# Nanobody design against an Ig-like domain-containing protein from Nonomuraea

Target sequence: MKSMRAALVVGAMGAVAMMGAPASASVTAFASASTPAASVTTSAAEALVATCSKGSYRLKVIVTYINTTFGHRFSRVHWTASGGPTTVKVSLVQDRGGLPDAEFLATVITGNSGSRAISATRPMAHRVFVKLAGRNGVTSCVGQSGVV

Starting nanobody, numbered sequentially like the target: QVQLVESGGGLVQAGGSLRLSCAASGRTFSTYTYGWFRQAQGKEREFVATINRGTRRTYYTNSVKGRFTISRDDATNTVYLQMNSLKPEDTAIYYCAAIRYNVAHIYNWEEAMDYWGQGTQVTVSS

This is the structural model for those sequences.
């Protein structure tokens, strides 16, 4: 088993425009995105897939996302479960290398299958994965996806 | 919604090469990510390789890197596993599998897959 370290490096801000007048607001030159309103997602959806099982209890969760200029845009959770009625906490988590993981979205799902809209966007530099904690009244299981 | 049939298995001497094929039928071939798995007698089925839809990004288990190559031919709806430098420990039933999403790294590829073939035997003699 090997854990990989990932260092998140925050990029530098752009240069500050200077004037000789004493103004209260001096930083106006941000490299801000103009407007993403027309950023139509292509049909090439990606997924983080997490599973877990214990005995007859089986659980699969698929979190779909697309890659945009603003980062990974997560849009839906799909799930299937067998072996009894289920309750699942699904967490989207940033892997921060040597720092504690940071959960940025969580949702609780129930039933043997379904789909739920979600909304989160994370910079491409963030390492993201899905964690599961599922229960069916008899047993529980935990699992996680790979990192993107 | 896809049916998978493997072929190309057989007996080969250590150091030899073999190419497995997985014919896919049913829904559109190009909408799936494909993988190869293997199960040696008395062992759990293990991940060998995957190839993503669209991007064709590939993933391999460590024991086969540099020796095995997964590929796909969308014109013939076929997935291949080229196996070179075969070792006796590569002896197993080899299975083709599919899922409709591009998937990054995953801890359990087997549980992620939705569709499976029936398998083809590969035997590597020493």
């Amino acid at each position: 088993m090997k854990s990989m370290r990932a260092a998140l490096v925050v990029g530098a801000m752009g240069a500050v425009a200077m004037m000789g007048a004493p103004a209260s607001a001096s930083v106006t030159a941000f490299a801000s995105a103009s407007t993403p309103a027309a950023s139509v997602t292509t049909s090439a959806a990606e997924a983080l897939v997490a599973t877990c099982s214990k005995g007859s209890y089986r659980l699969k969760v698929i979190v779909t996302y697309i890659n945009t200029t603003f980062g990974h845009r997560f849009s839906r959770v799909h799930w299937t479960a067998s072996g009894g009625p289920t309750t699942v906490k699904v967490s989207l988590v940033q892997d921060r290398g040597g720092l504690p993981d940071a959960e940025f979205l969580a949702t609780v799902i129930t039933g043997n299958s379904g789909s739920r809209a979600i909304s989160a966007t994370r910079p491409m530099a963030h390492r993201v994965f899905v964690k599961l904690a599922g229960r069916n009244g008899v047993t529980s299981c935990v699992g996680q996806s790979g990192v993107v | 919604q896809v049916q998978l049939v493997e072929s190309g298995g057989g007996l080969v001497q250590a150091g030899g090469s073999l190419r497995l094929s997985c014919a896919a039928s049913g829904r559109t071939f190009s909408t799936y990510t494909y993988g190869w798995f293997r199960q040696a007698q008395g062992k759990e089925r293990e991940f060998v390789a995957t190839i993503n839809r669209g991007t064709r990004r590939t993933y391999y288990t460590n024991s086969v890197k540099g020796r095995f190559t997964i590929s796909r031919d969308d014109a013939t709806n076929t997935v291949y596993l080229q196996m070179n430098s075969l070792k006796p420990e590569d002896t197993a039933i080899y299975y083709c599998a599919a899922i409709r999403y591009n998937v990054a790294h995953i801890y359990n590829w087997e549980e992620a897959m939705d569709y499976w073939g029936q398998g083809t035997q590969v035997t590597v003699s020493s």

All structures and binding outcomes described here are computed predictions, and none was measured in an assay.

## 1. I99F

The first variant put phenylalanine at the binder's I99, a CDR3 residue that only grazed target K60. Predicted affinity decreased. The complex could not be modelled with confidence, so the new contacts were unknown. A ring may fit poorly where a compact, branched side chain had been.

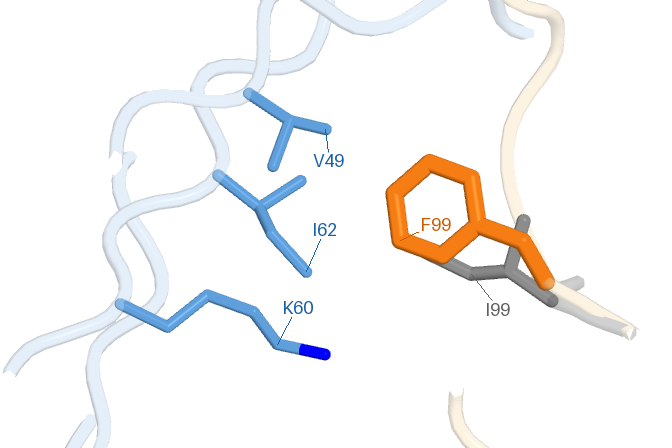
I99F on the incumbent's pose near target V49, K60 and I62, with the old side chain gray, the new one orange and target residues blue. Dashes in these pictures mark polar contacts in a single prediction; only those that persist from model to model count as bonds in the text.

## 2. I99H

Histidine was tried next in place of the same isoleucine, with its faint contact to target K60. Predicted binding was reduced, again without a reliable pose. Since both a polar and a nonpolar ring fared worse, shape may have mattered more than polarity here.

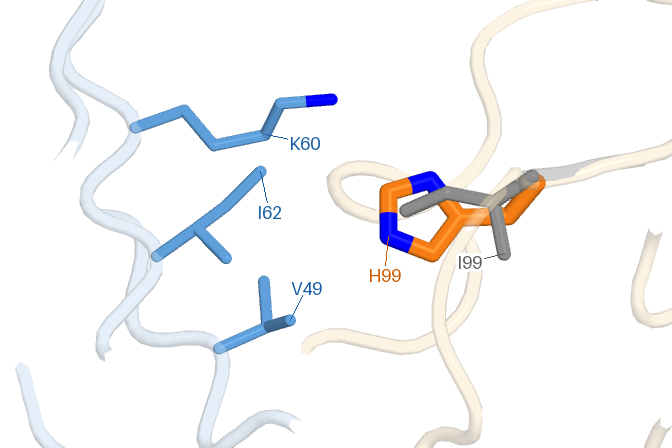
I99H on the incumbent's pose, with target V49, K60 and I62.

## 3. N108Y

The binder's N108, which just brushed target T51, became tyrosine. This change lowered predicted affinity and left the binding geometry uncertain. The larger side chain may have disturbed the loop, though so faint an original contact explains little.

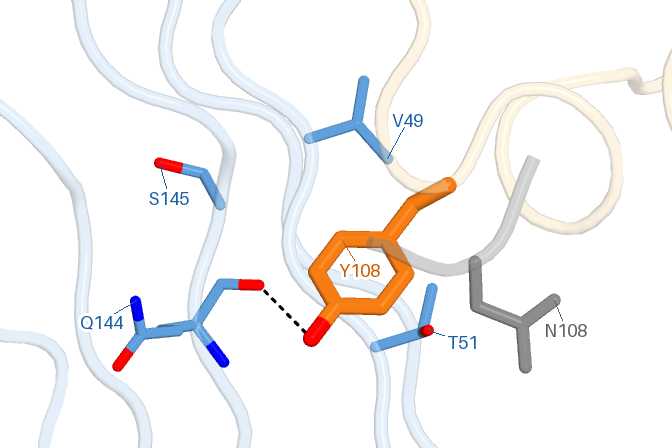
N108Y with target V49, T51, Q144 and S145.

## 4. Y107R

Arginine replaced the binder's Y107, which had hydrogen-bonded to target Q144 and packed against Q144 and S145. Predicted binding was improved, and this variant became the incumbent.

The pose shifted. R107 kept the packing, but its hydrogen bond went to the backbone of target S145. A long, flexible side chain ending in hydrogen-bond donors probably suited this polar spot, where a strand gives way to the target's C-terminal loop.

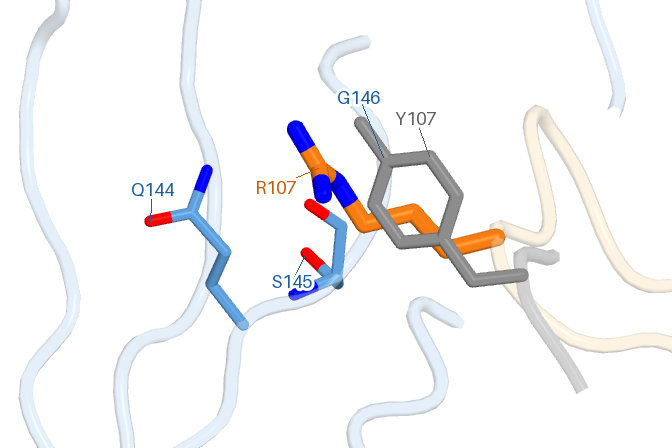
Y107R with target Q144, S145 and G146.

## 5. W109R

The binder's W109, which had no stable contact with the target, was changed to arginine. Predicted affinity decreased sharply, and no dependable pose emerged. Target contacts did not explain the loss. The tryptophan may have supported CDR3 by packing within the nanobody.

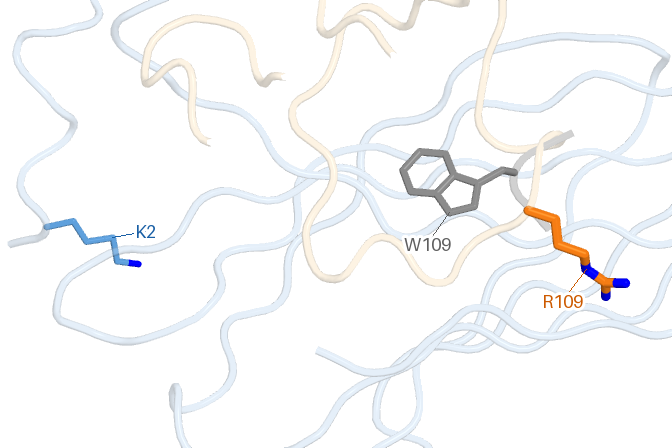
W109R with target K2.

## 6. A112I

Isoleucine was introduced at the binder's A112, whose backbone hydrogen-bonded to target K60. Predicted binding was reduced, with the placement of the binder left in doubt. Isoleucine can make the same backbone bond, so its bulk may have kept the main chain from approaching closely enough.

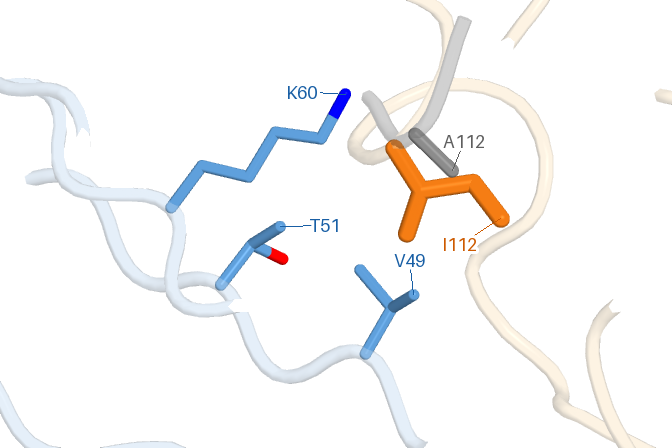
A112I with target V49, T51 and K60.

## 7. E111W

The binder's E111 hydrogen-bonded to and packed against target T51, and this variant exchanged it for tryptophan. A large decrease in predicted affinity followed, and the complex could not be placed confidently. A bulky indole was probably a poor substitute for a carboxylate that could accept a bond from the threonine hydroxyl.

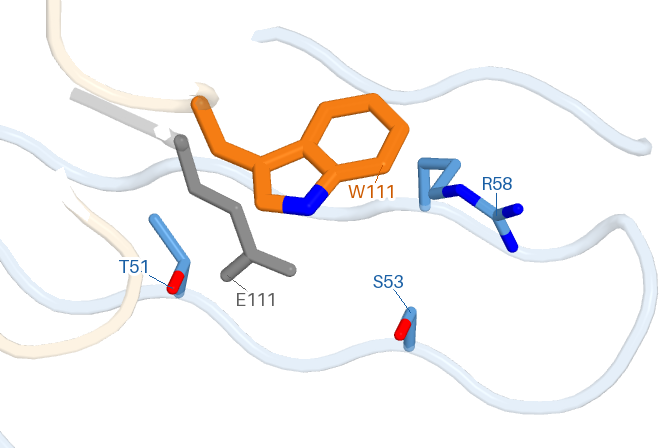
E111W with target T51, S53 and R58.

## 8. Y101I

In the incumbent, the binder's Y101 lay against target A47, I62 and T64 and hydrogen-bonded to H78. With isoleucine there, predicted binding was greatly reduced. No trustworthy pose was obtained. Although hydrophobic, isoleucine lacks the broad ring and the hydroxyl, which were probably what let tyrosine span this patch of strands.

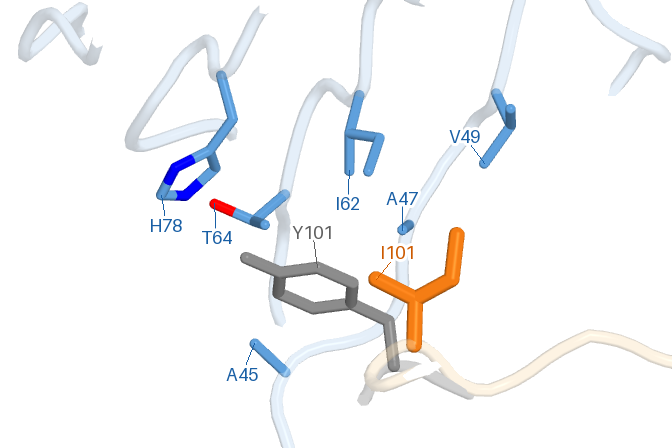
Y101I on the incumbent's pose, with target A47, I62, T64 and H78 among the residues drawn.

## 9. E110K

This change reversed the charge of the binder's E110, which made no persistent contact with the target. Predicted affinity decreased.

K110 made no lasting contact either, but the pose moved and the binder's V103 lost its packing on target V49. The effect appeared indirect, perhaps arising from altered electrostatics within CDR3.

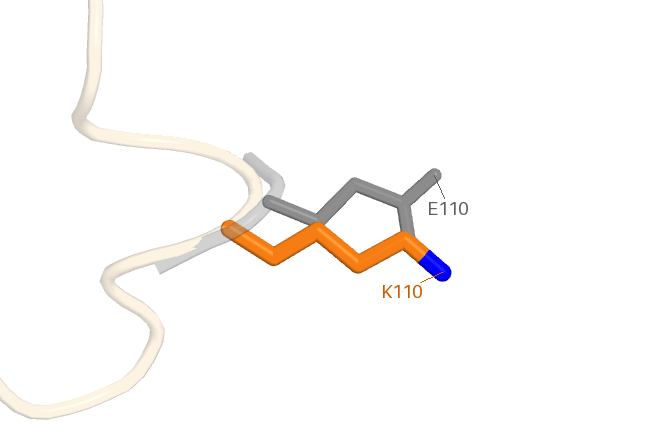
E110K, with no target residue close enough to be drawn.

## 10. I106T

The binder's I106 had packed on target V49 in the starting design but had no consistent contact in the incumbent. It was changed to threonine. Predicted affinity increased substantially, and the variant, carrying Y107R and I106T, took over as incumbent.

T106 packed against target V49 and hydrogen-bonded to its backbone. The pose shifted, and other binder residues gained contacts: Y101 packed on target H78, A104 packed on target E46, and H105 formed a backbone-to-backbone hydrogen bond with target V49. Threonine keeps isoleucine's branching while adding a hydroxyl, which probably helped seat the loop along the exposed backbone of this strand.

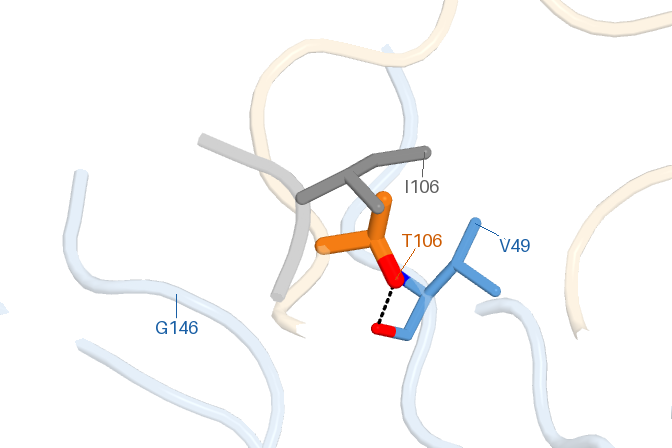
I106T with target V49 and G146.

## 11. E111D

The binder's E111 by then hydrogen-bonded to target T51 and S53 and packed on T51. Aspartate shortened it while keeping the charge. Predicted binding was strongly reduced.

D111 retained its contacts with T51 and made a backbone hydrogen bond to target K60, but no longer bonded to S53. The contacts that binder Y101, A104 and H105 had gained with I106T also disappeared. The shorter side chain may have pulled the loop out of position. Together with E111W, this suggested that the site needed glutamate's reach as well as its carboxylate.

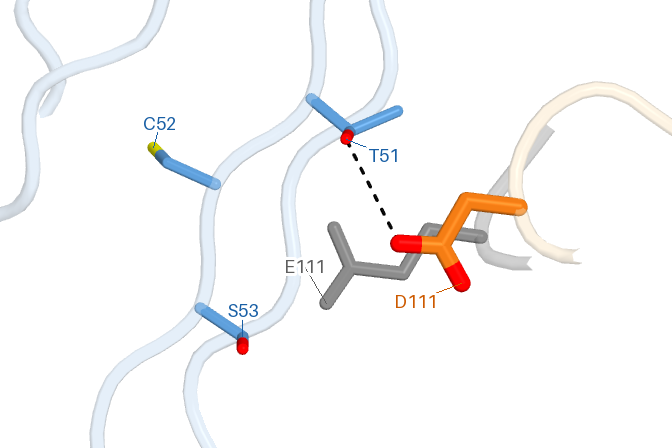
E111D with target T51, C52 and S53.

## 12. D114W

Tryptophan replaced the binder's D114, the salt-bridge partner of target K60. Predicted affinity decreased markedly, and the model gave no confident arrangement of the pair. The likely cost was the lost charge pairing, possibly compounded by the size of the ring.

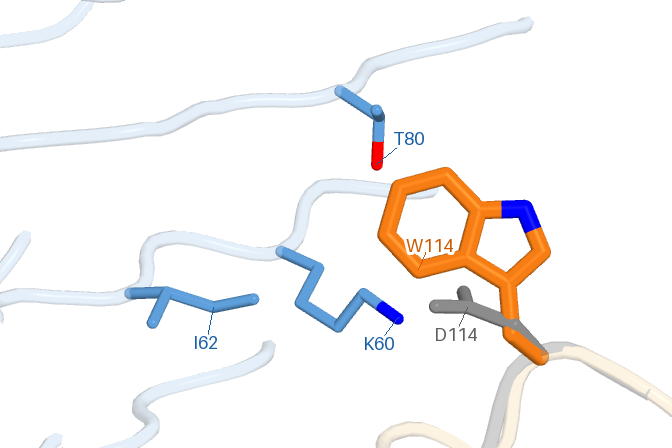
D114W on the incumbent's pose, with target K60, I62 and T80.

## 13. R107T

The binder's R107, then packed against target Q144 and S145, was changed to threonine. Predicted binding was reduced.

T107 held no steady contact. Binder N102 gained a backbone-to-backbone bond with target A45, but the contacts that Y101, A104 and H105 had acquired with I106T were lost. Threonine was probably too short to reach the residues that both tyrosine and arginine had touched.

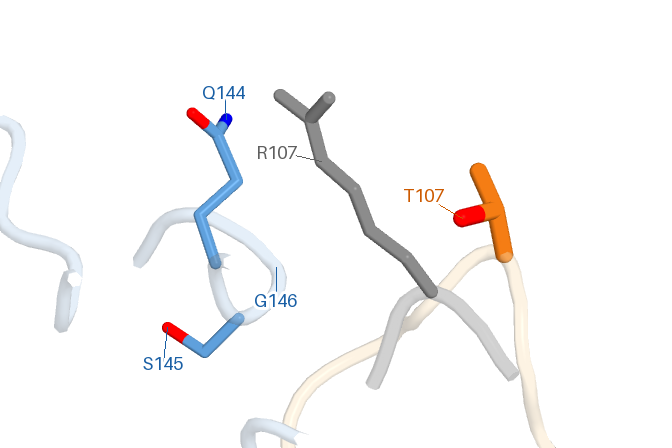
R107T with target Q144, S145 and G146.

## 14. D114F

Phenylalanine was placed at the binder's D114, which was still paired with target K60. The result was a steep decrease in predicted affinity, with no reliable pose. Neither aromatic residue tried here could replace aspartate, consistent with the lysine favoring an acidic partner.

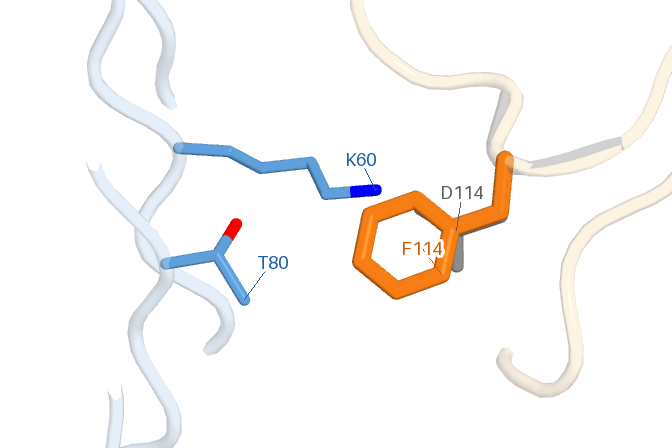
D114F on the incumbent's pose, with target K60 and T80.

## 15. H105S

The binder's H105 packed against target L48, G146, V147 and V148. It also made a backbone-to-backbone hydrogen bond with V49 and bonded to the backbone of V147. When it became serine, predicted binding was greatly improved, and the variant became the incumbent.

S105 kept the hydrogen bonds to target V49 and V147 but packed only on G146. Lost packing would not itself explain a gain. The smaller side chain may have fitted more easily between the strand and the C-terminal loop while still reaching the backbone.

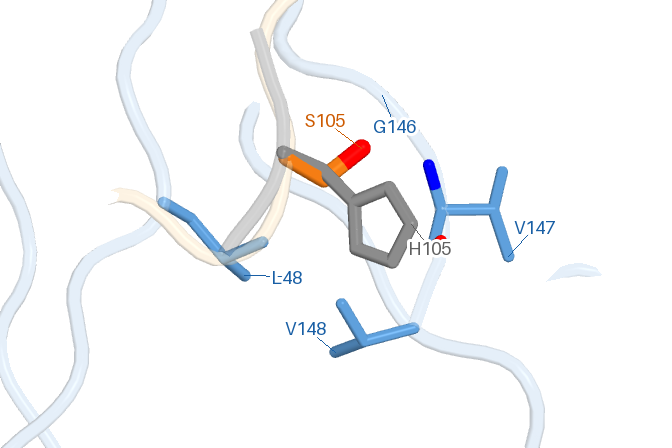
H105S with target L48, G146, V147 and V148.

## What the target wants from a binder

The best design combined Y107R, I106T and H105S. Its predicted binding was greatly improved over the start, and its interface was modelled with confidence.

Final sequence: QVQLVESGGGLVQAGGSLRLSCAASGRTFSTYTYGWFRQAQGKEREFVATINRGTRRTYYTNSVKGRFTISRDDATNTVYLQMNSLKPEDTAIYYCAAIRYNVASTRNWEEAMDYWGQGTQVTVSS

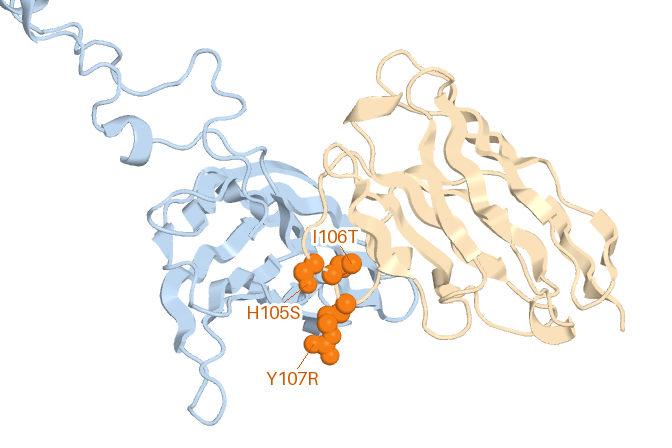
The final complex, with the target pale blue, the binder pale orange and side chains that differ from the start shown as orange spheres.

The predictions favored a CDR3 laid along the target strand from E46 to S53. The backbones of binder N102 and A104 bonded to the backbone of target A47, while S105 and T106 bonded to that of V49. Small hydroxyl-bearing side chains were preferred at 105 and 106. Binder V103, T106 and A112 packed on target V49.

Around that strand, the predictions favored tyrosine at binder position 101 to cover target A47, I62, T64 and H78, and arginine at 107 to lie along target Q144 to G146. They also favored glutamate at binder 111 to reach target T51 and S53, and aspartate at 114 to pair with target K60. From CDR2, binder R57 formed a salt bridge with target E46, although no variant tested its importance.

The predictions argued against rings at binder positions 99, 108, 111 and 114, extra bulk at 112, and shorter side chains at 101, 107 and 111. They also favored keeping binder W109 and E110, where the changes tried reduced predicted binding even though neither residue steadily touched the target.